Minibinder design against a bacterial cupin

Target sequence: MELNNMNMKVFNELSDIKEVEIMPGLHAKILHSKNQTIVFWRIEEGADLPAHSHPHEQISIINSGDFKLRIGNKERVLSTGSIAIIPSNVEHEAKALTYCEITDVFNPCREDLKYSENEG

Starting binder sequence: NRALRTLVDALYYALSILFMALDALREAMGDDADEDAREAVDEARREVESMRKFVRAYWEKYVKNQ

Predicted starting complex, target first:
Amino acid sequence: MELNNMNMKVFNELSDIKEVEIMPGLHAKILHSKNQTIVFWRIEEGADLPAHSHPHEQISIINSGDFKLRIGNKERVLSTGSIAIIPSNVEHEAKALTYCEITDVFNPCREDLKYSENEG
Amino acid sequence: NRALRTLVDALYYALSILFMALDALREAMGDDADEDAREAVDEARREVESMRKFVRAYWEKYVKNQ
């Protein structure tokens, strides 16, 4: 299969991805592939991520800052270099104790966040 | 009030999704699209952003510290 026929932009620059404040204090740059979604977060100090779950397995990589994360009945303050695995359908919530930069990876693709590449 | 927070968060999220969809539409149109159509989409984007600002202000005043 030729890459041109995949209907996908294979080389991307973070500076070319638009940032949107998805929730108060939670700023996202969102990139989709066929099977994954990657979100690059810029999170204001004190911002909350309300308790929620989704069928997607999620990996959260703490690039900088102190980020309090609850996954099910476990809770930790994560910092630079911490990696969390959030299993499918497990409730999680979080609070940024400082300004944070975080990379989230979802599998399968977060269809609820797809608006740019194939929107009619 | 937990119920109020949930509703306001959901509203802000929905407006953010709508804003992203309008951005995607504007990008798909490009500069070659009809001028009236481009302006209509640009106006819709401004209106949605205005609604997001209102909801964010409400959230800041009545929801953030609950």

All structures and binding outcomes here are predictions from modelled interfaces, and none has been measured.

Step 1. Ile17 to Met and Glu27 to Gln are made together in the binder's first helix, where Ile17 rests against target Tyr115 and Glu27 forms a salt bridge with target Lys18. Introducing both brings no real shift in predicted binding. Met17 lies against target Ile22 and Leu113 instead, and Gln27 only grazes Lys18. Methionine may be an adequate hydrophobic substitute, though opposing effects could be cancelling. The starting design remains the template.

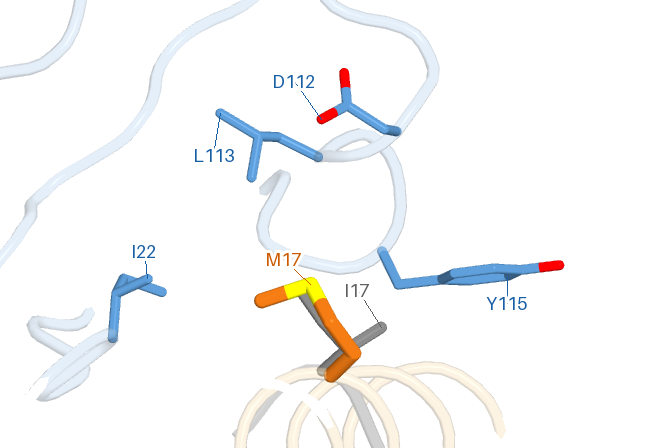
Ile17 to Met near target Ile22, Leu113 and Tyr115, with the old side chain in gray, the new one in orange and target residues in blue. Here and below, any dashes link polar atoms that lie close in one sampled model; the text follows the consensus of the predictions, so the two can differ.

Step 2. Binder Tyr12 goes to Gln. The tyrosine hydrogen bonds to target Glu21 and lies across target Ile22, Met23 and Pro24. The variant is predicted to bind far less strongly than the template and is dropped. Its placement is uncertain, but glutamine, although able to hydrogen bond, probably cannot replace the ring's broad packing surface.

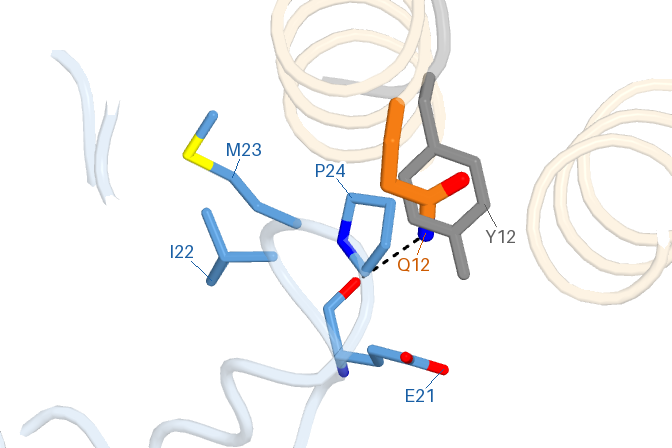
Tyr12 to Gln, with target Glu21, Ile22, Met23 and Pro24.

Step 3. Binder Ala21, which touches target Tyr115, goes to Asp. In the model this variant engages the target about as strongly as the template does. Asp21 still meets Tyr115, and binder Met20 picks up target Ile30. The site seems to tolerate a small charged side chain without benefiting, and Ala21 stays.

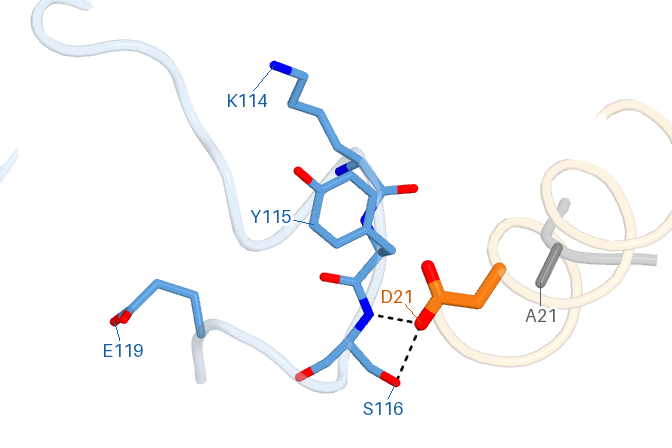
Ala21 to Asp, with target Lys114, Tyr115, Ser116 and Glu119.

Step 4. Ser16 to His replaces a binder residue that sits against target Ile22 and hydrogen bonds to the backbone of target Glu21 and Ile22. The prediction points to a loss of affinity, so Ser16 stays. No reliable arrangement emerges for the histidine. A ring is probably too bulky where a small hydroxyl reaches the edge of the target strand.

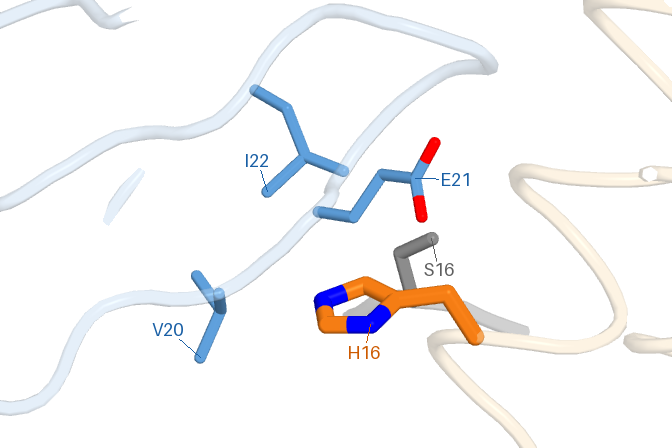
Ser16 to His, with target Val20, Glu21 and Ile22.

Step 5. Ala24 to Gly removes a first-helix methyl group that contacts target Ser116. The computed change in binding is an increase, and this variant becomes the template. Gly24 only brushes target Tyr115, so the contacts do not explain the gain. Glycine usually destabilizes a helix, but here it may let the target loop settle closer.

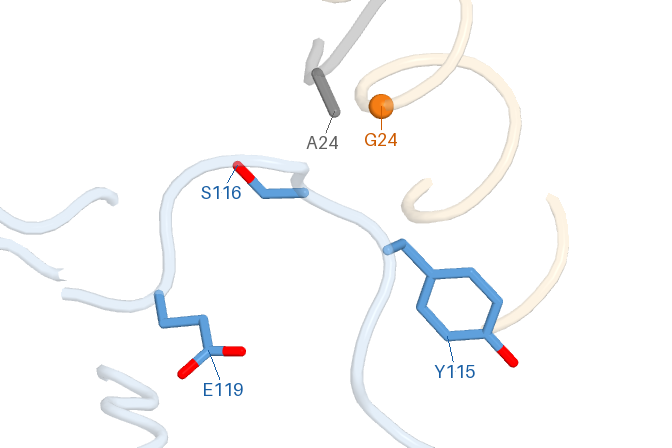
Ala24 to Gly, with target Tyr115, Ser116 and Glu119.

Step 6. Trp59, which rests on target Pro24 from the binder's second helix, goes to Tyr. With this mutation comes a decline in predicted binding, and Trp59 is retained. Tyrosine still reaches Pro24. Proline packs well against aromatic faces, and the larger indole probably covers it better.

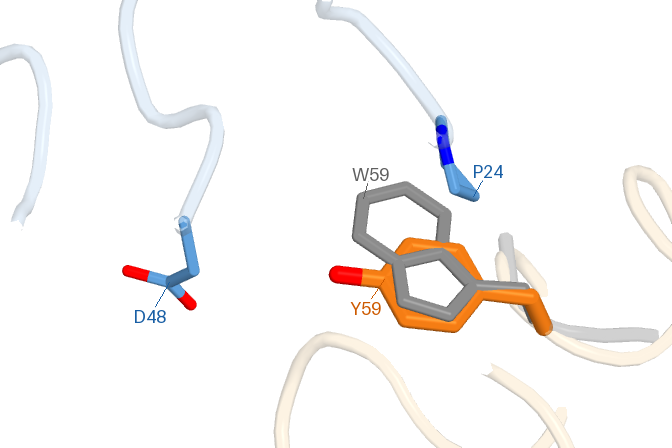
Trp59 to Tyr, with target Pro24 and Asp48.

Step 7. Ile17 to Ala shortens the binder side chain that leans on target Tyr115. The variant is expected to bind far more weakly than the template and is set aside. Its position on the target is poorly defined. Since methionine was tolerated in step 1, the likely need is for hydrophobic bulk more than isoleucine's exact shape.

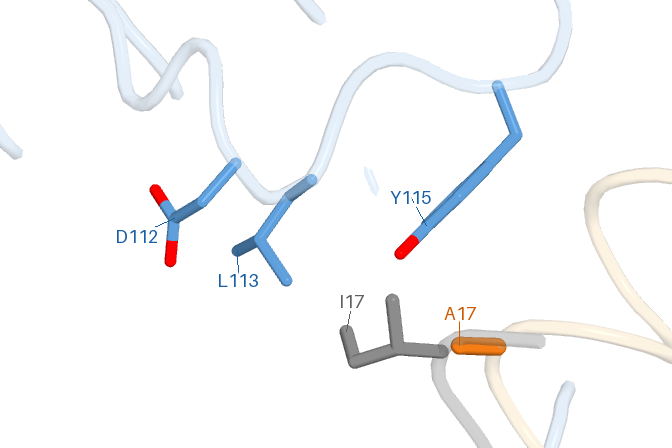
Ile17 to Ala, with target Asp112, Leu113 and Tyr115.

Step 8. Tyr12 to Ala removes the binder ring that spans target Glu21 to Pro24, along with its hydrogen bond to Glu21. The modelled variant engages the target less strongly than the template, which is unchanged. The model cannot place it with confidence. A methyl group presumably leaves most of that surface uncovered.

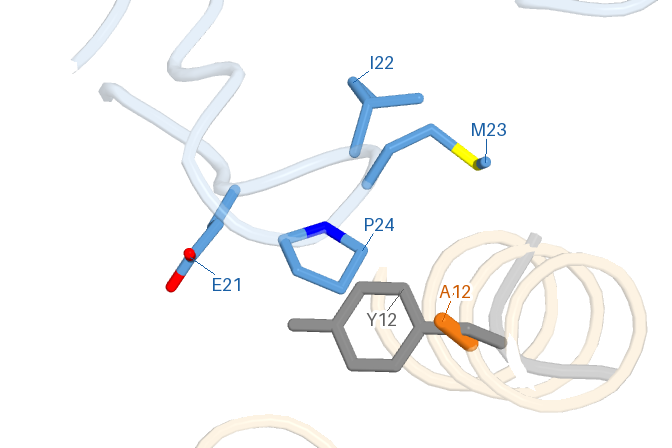
Tyr12 to Ala, with target Glu21, Ile22, Met23 and Pro24.

Step 9. Binder Glu27, which in the present template hydrogen bonds to target Ser116, goes to Asp. The prediction suggests little effect on affinity, and Glu27 stays. The shorter acid forms a salt bridge with target Lys18 instead. Together with step 1, this suggests that no particular contact from position 27 matters much.

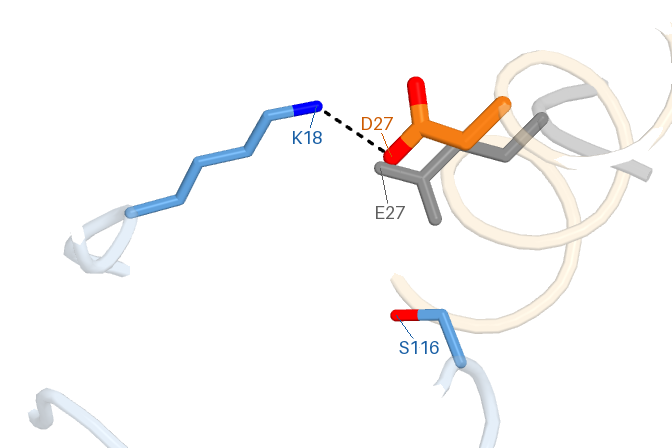
Glu27 to Asp, with target Lys18 and Ser116.

Step 10. Asp23 to Val changes a first-helix residue that forms a salt bridge with target Lys18. Computed binding decreases, and the mutation is not kept. Valine makes only glancing contact with the lysine, and the lost charge pairing is the likely cost.

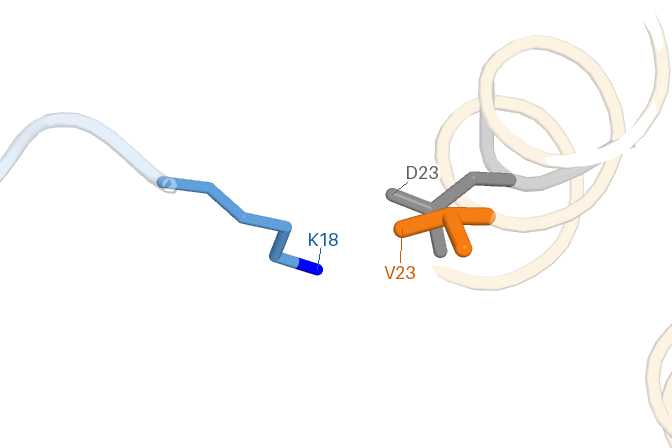
Asp23 to Val, with target Lys18.

Step 11. Arg5 to Asn alters the start of the binder's first helix, where the arginine forms a salt bridge with target Asp48. Making this mutation leaves predicted binding about where it was, and Arg5 stays. Asn5 has no lasting contact with the target. The salt bridge apparently adds little, as is common for charge pairs exposed to water.

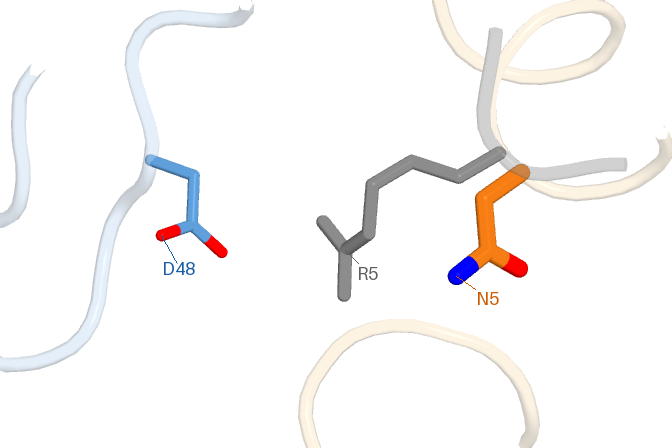
Arg5 to Asn, with target Asp48.

Step 12. Tyr12 to Gly takes away the whole binder side chain that contacts target Glu21, Ile22, Met23 and Pro24. The variant is predicted to bind far less strongly than the template and is discarded. Again no dependable bound arrangement is found. Gln, Ala and Gly all lack the ring, which points to it as an anchor, and glycine may also loosen the helix.

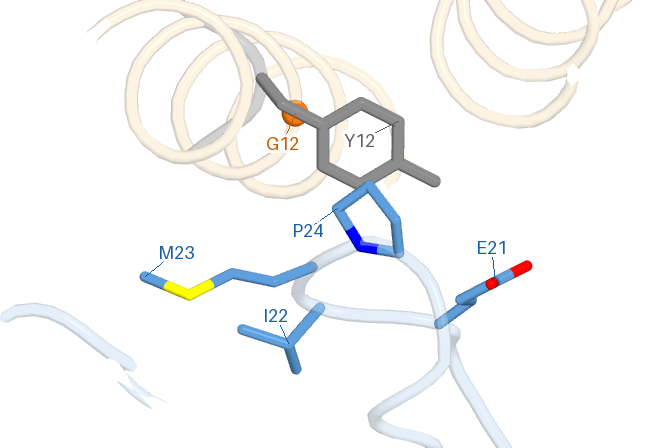
Tyr12 to Gly, with target Glu21, Ile22, Met23 and Pro24.

Step 13. Asp9 to His and Phe19 to Trp are combined in the first helix. Asp9 lies against target Met23 and Pro50, while Phe19 has no consistent partner on the target. In the model the variant engages the target more strongly, and it becomes the template. His9 keeps the packing and hydrogen bonds to both the side chain and backbone of target Asp48, while Trp19 reaches target Val20. Binder Trp59 also gains target Ala47, and binder Lys64 gains target Gly46. Replacing an acid near Asp48 and extending a ring toward Val20 could both help, but their contributions cannot be separated.

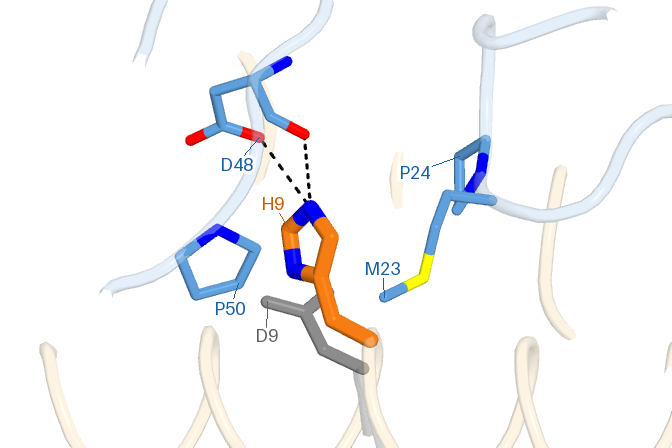
Asp9 to His, with target Met23, Pro24, Asp48 and Pro50.

Step 14. Arg52, in the binder's second helix, hydrogen bonds to the backbone of target Glu21 and goes to Lys. The prediction signals an affinity gain, and the variant becomes the template. Lysine keeps that hydrogen bond, and binder Trp19 now also lies against target Lys18. The slimmer side chain may give the tryptophan room to settle.

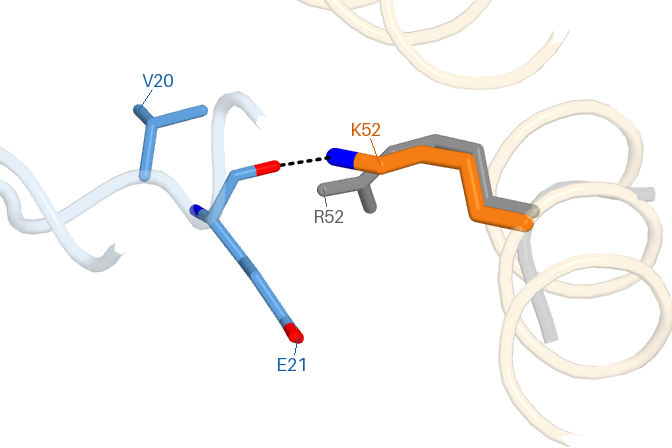
Arg52 to Lys, with target Val20 and Glu21.

Step 15. Binder Arg5 goes to Met and Ala21 to Ser. Arg5 by now forms salt bridges with target Asp48 and Glu93 and touches target Pro50, while Ala21 contacts target Tyr115. Computed binding falls, and neither mutation is kept. Met5 scarcely reaches Asp48, Ser21 scarcely reaches Tyr115, and binder His9 loses its hydrogen bond to the Asp48 backbone. Contacts thin out at both sites, so neither mutation can be singled out.

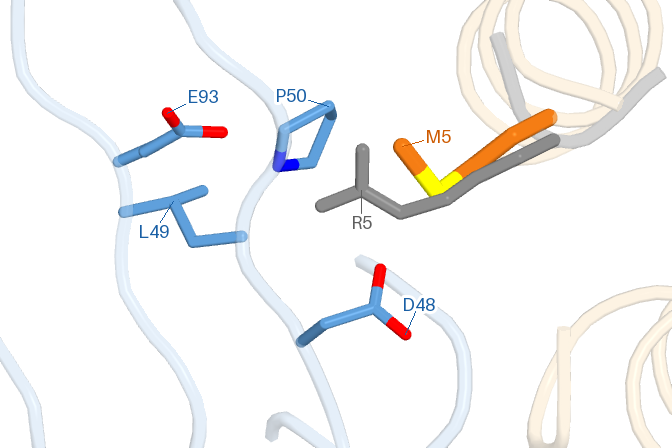
Arg5 to Met, with target Asp48, Leu49, Pro50 and Glu93.

Step 16. Ser16 to Tyr and Ala21 to Trp enlarge the binder residues that meet, respectively, the backbone of target Glu21 and Ile22 and the ring of target Tyr115. Together they bring a large decline in predicted binding and are dropped. Tyr16 lies on target Val20 and Ile22 without the backbone hydrogen bonds, and Trp21 touches Tyr115. Binder Ile17, Trp19 and Met20 lose target Tyr115, Val20 and Ile22, respectively. One or both rings probably prop the helix away from the target, consistent with step 4.

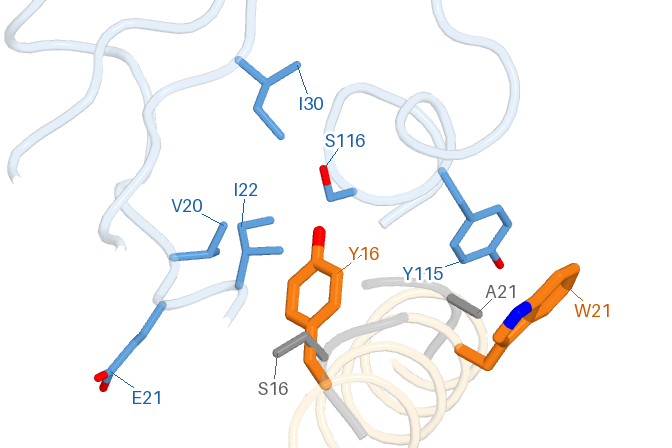
Ser16 to Tyr and Ala21 to Trp, with target Val20, Glu21, Ile22 and Tyr115.

Step 17. Arg5 to His replaces the binder residue that pairs with target Asp48 and Glu93 and touches target Pro50. The variant is expected to bind about as strongly as the template, and Arg5 stays. His5 hydrogen bonds to Asp48 and keeps Pro50, while binder His9 loses its bond to the Asp48 backbone. Neither that bond nor the salt bridges appear essential, at least with a polar residue at position 5.

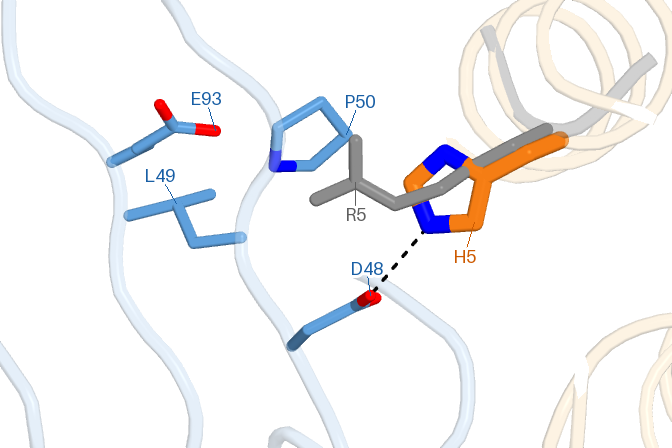
Arg5 to His, with target Asp48, Leu49, Pro50 and Glu93.

Step 18. Binder Ala21, against target Tyr115, goes to Thr, and binder Lys52, hydrogen bonded to the backbone of target Glu21, goes to Asn. The modelled variant engages the target far less strongly than the template and is not kept. Thr21 just skims Tyr115, and Asn52 makes no sustained contact. Asparagine is probably too short to reach the strand, but the branched threonine may also fit poorly in the helix.

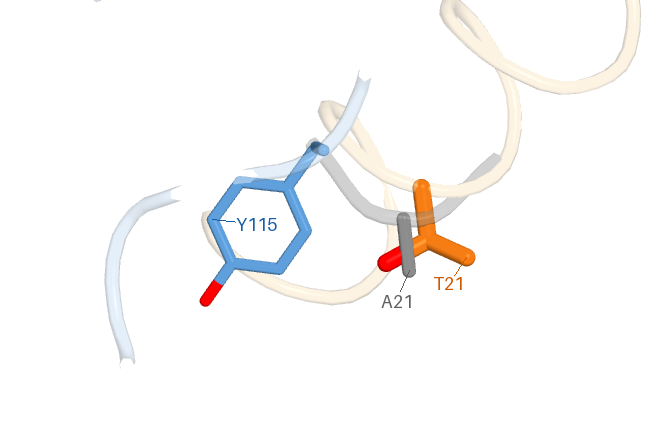
Ala21 to Thr, with target Tyr115.

Step 19. Asp23 to Tyr changes the binder residue that lies against target Lys18 and forms a salt bridge with it. The prediction indicates an affinity loss, and Asp23 stays. Tyrosine keeps the packing without the charge pair. Binder His9 also loses its bond to the backbone of target Asp48, and binder Arg45 is no longer close to the like-charged Lys18. As with valine, the missing negative charge is the likely cause.

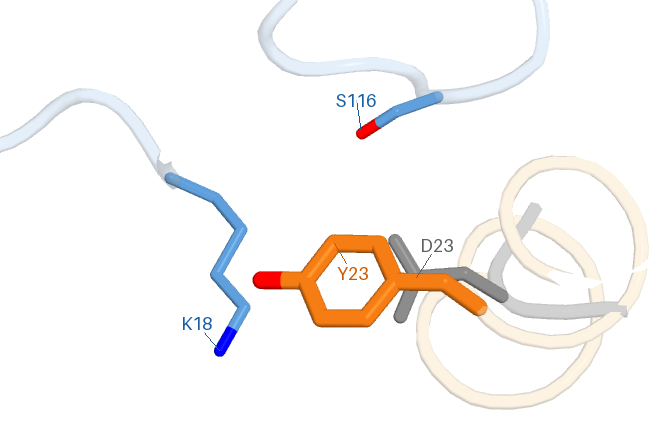
Asp23 to Tyr, with target Lys18 and Ser116.

The best design is the template from step 14, carrying Asp9 to His, Phe19 to Trp, Ala24 to Gly and Arg52 to Lys. It is predicted to bind far better than the starting design, and its interface is modelled with confidence.

Final binder sequence: NRALRTLVHALYYALSILWMALDGLREAMGDDADEDAREAVDEARREVESMKKFVRAYWEKYVKNQ

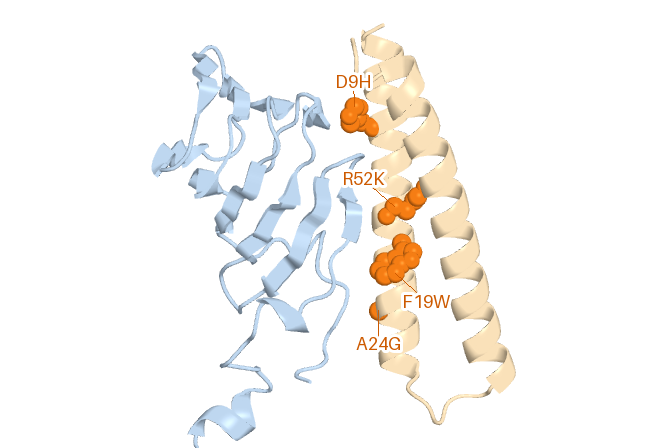
The final complex, with the target in pale blue, the binder in pale orange and side chains that differ from the start as orange spheres.

The predictions favor a helix seated closely along target Val20 to Pro24. On the binder, that means tyrosine at 12 to cover this stretch and bond to target Glu21, a small serine at 16 to reach the backbone, and a sizeable hydrophobic residue at 17 toward target Tyr115. Binder Tyr13 and Met20 also pack against target Ile22, though neither was varied. From the second helix, tryptophan is preferred to tyrosine at 59 over target Pro24, and lysine to arginine at 52. Binder Arg56, also untested, pairs with target Glu21 and Glu44.

Around this core, the predictions favor binder Asp23 opposite target Lys18, glycine at 24, and His9 with Trp19 as a pair. Binder positions 5 and 27 accept the polar alternatives tried, and 21 accepts aspartate, although its other replacements appear only in pairs with weaker predicted binding. The changes to avoid are removing the ring at 12, shrinking 17 or 59, crowding 16 and neutralizing 23, with shortening 52 also suspect.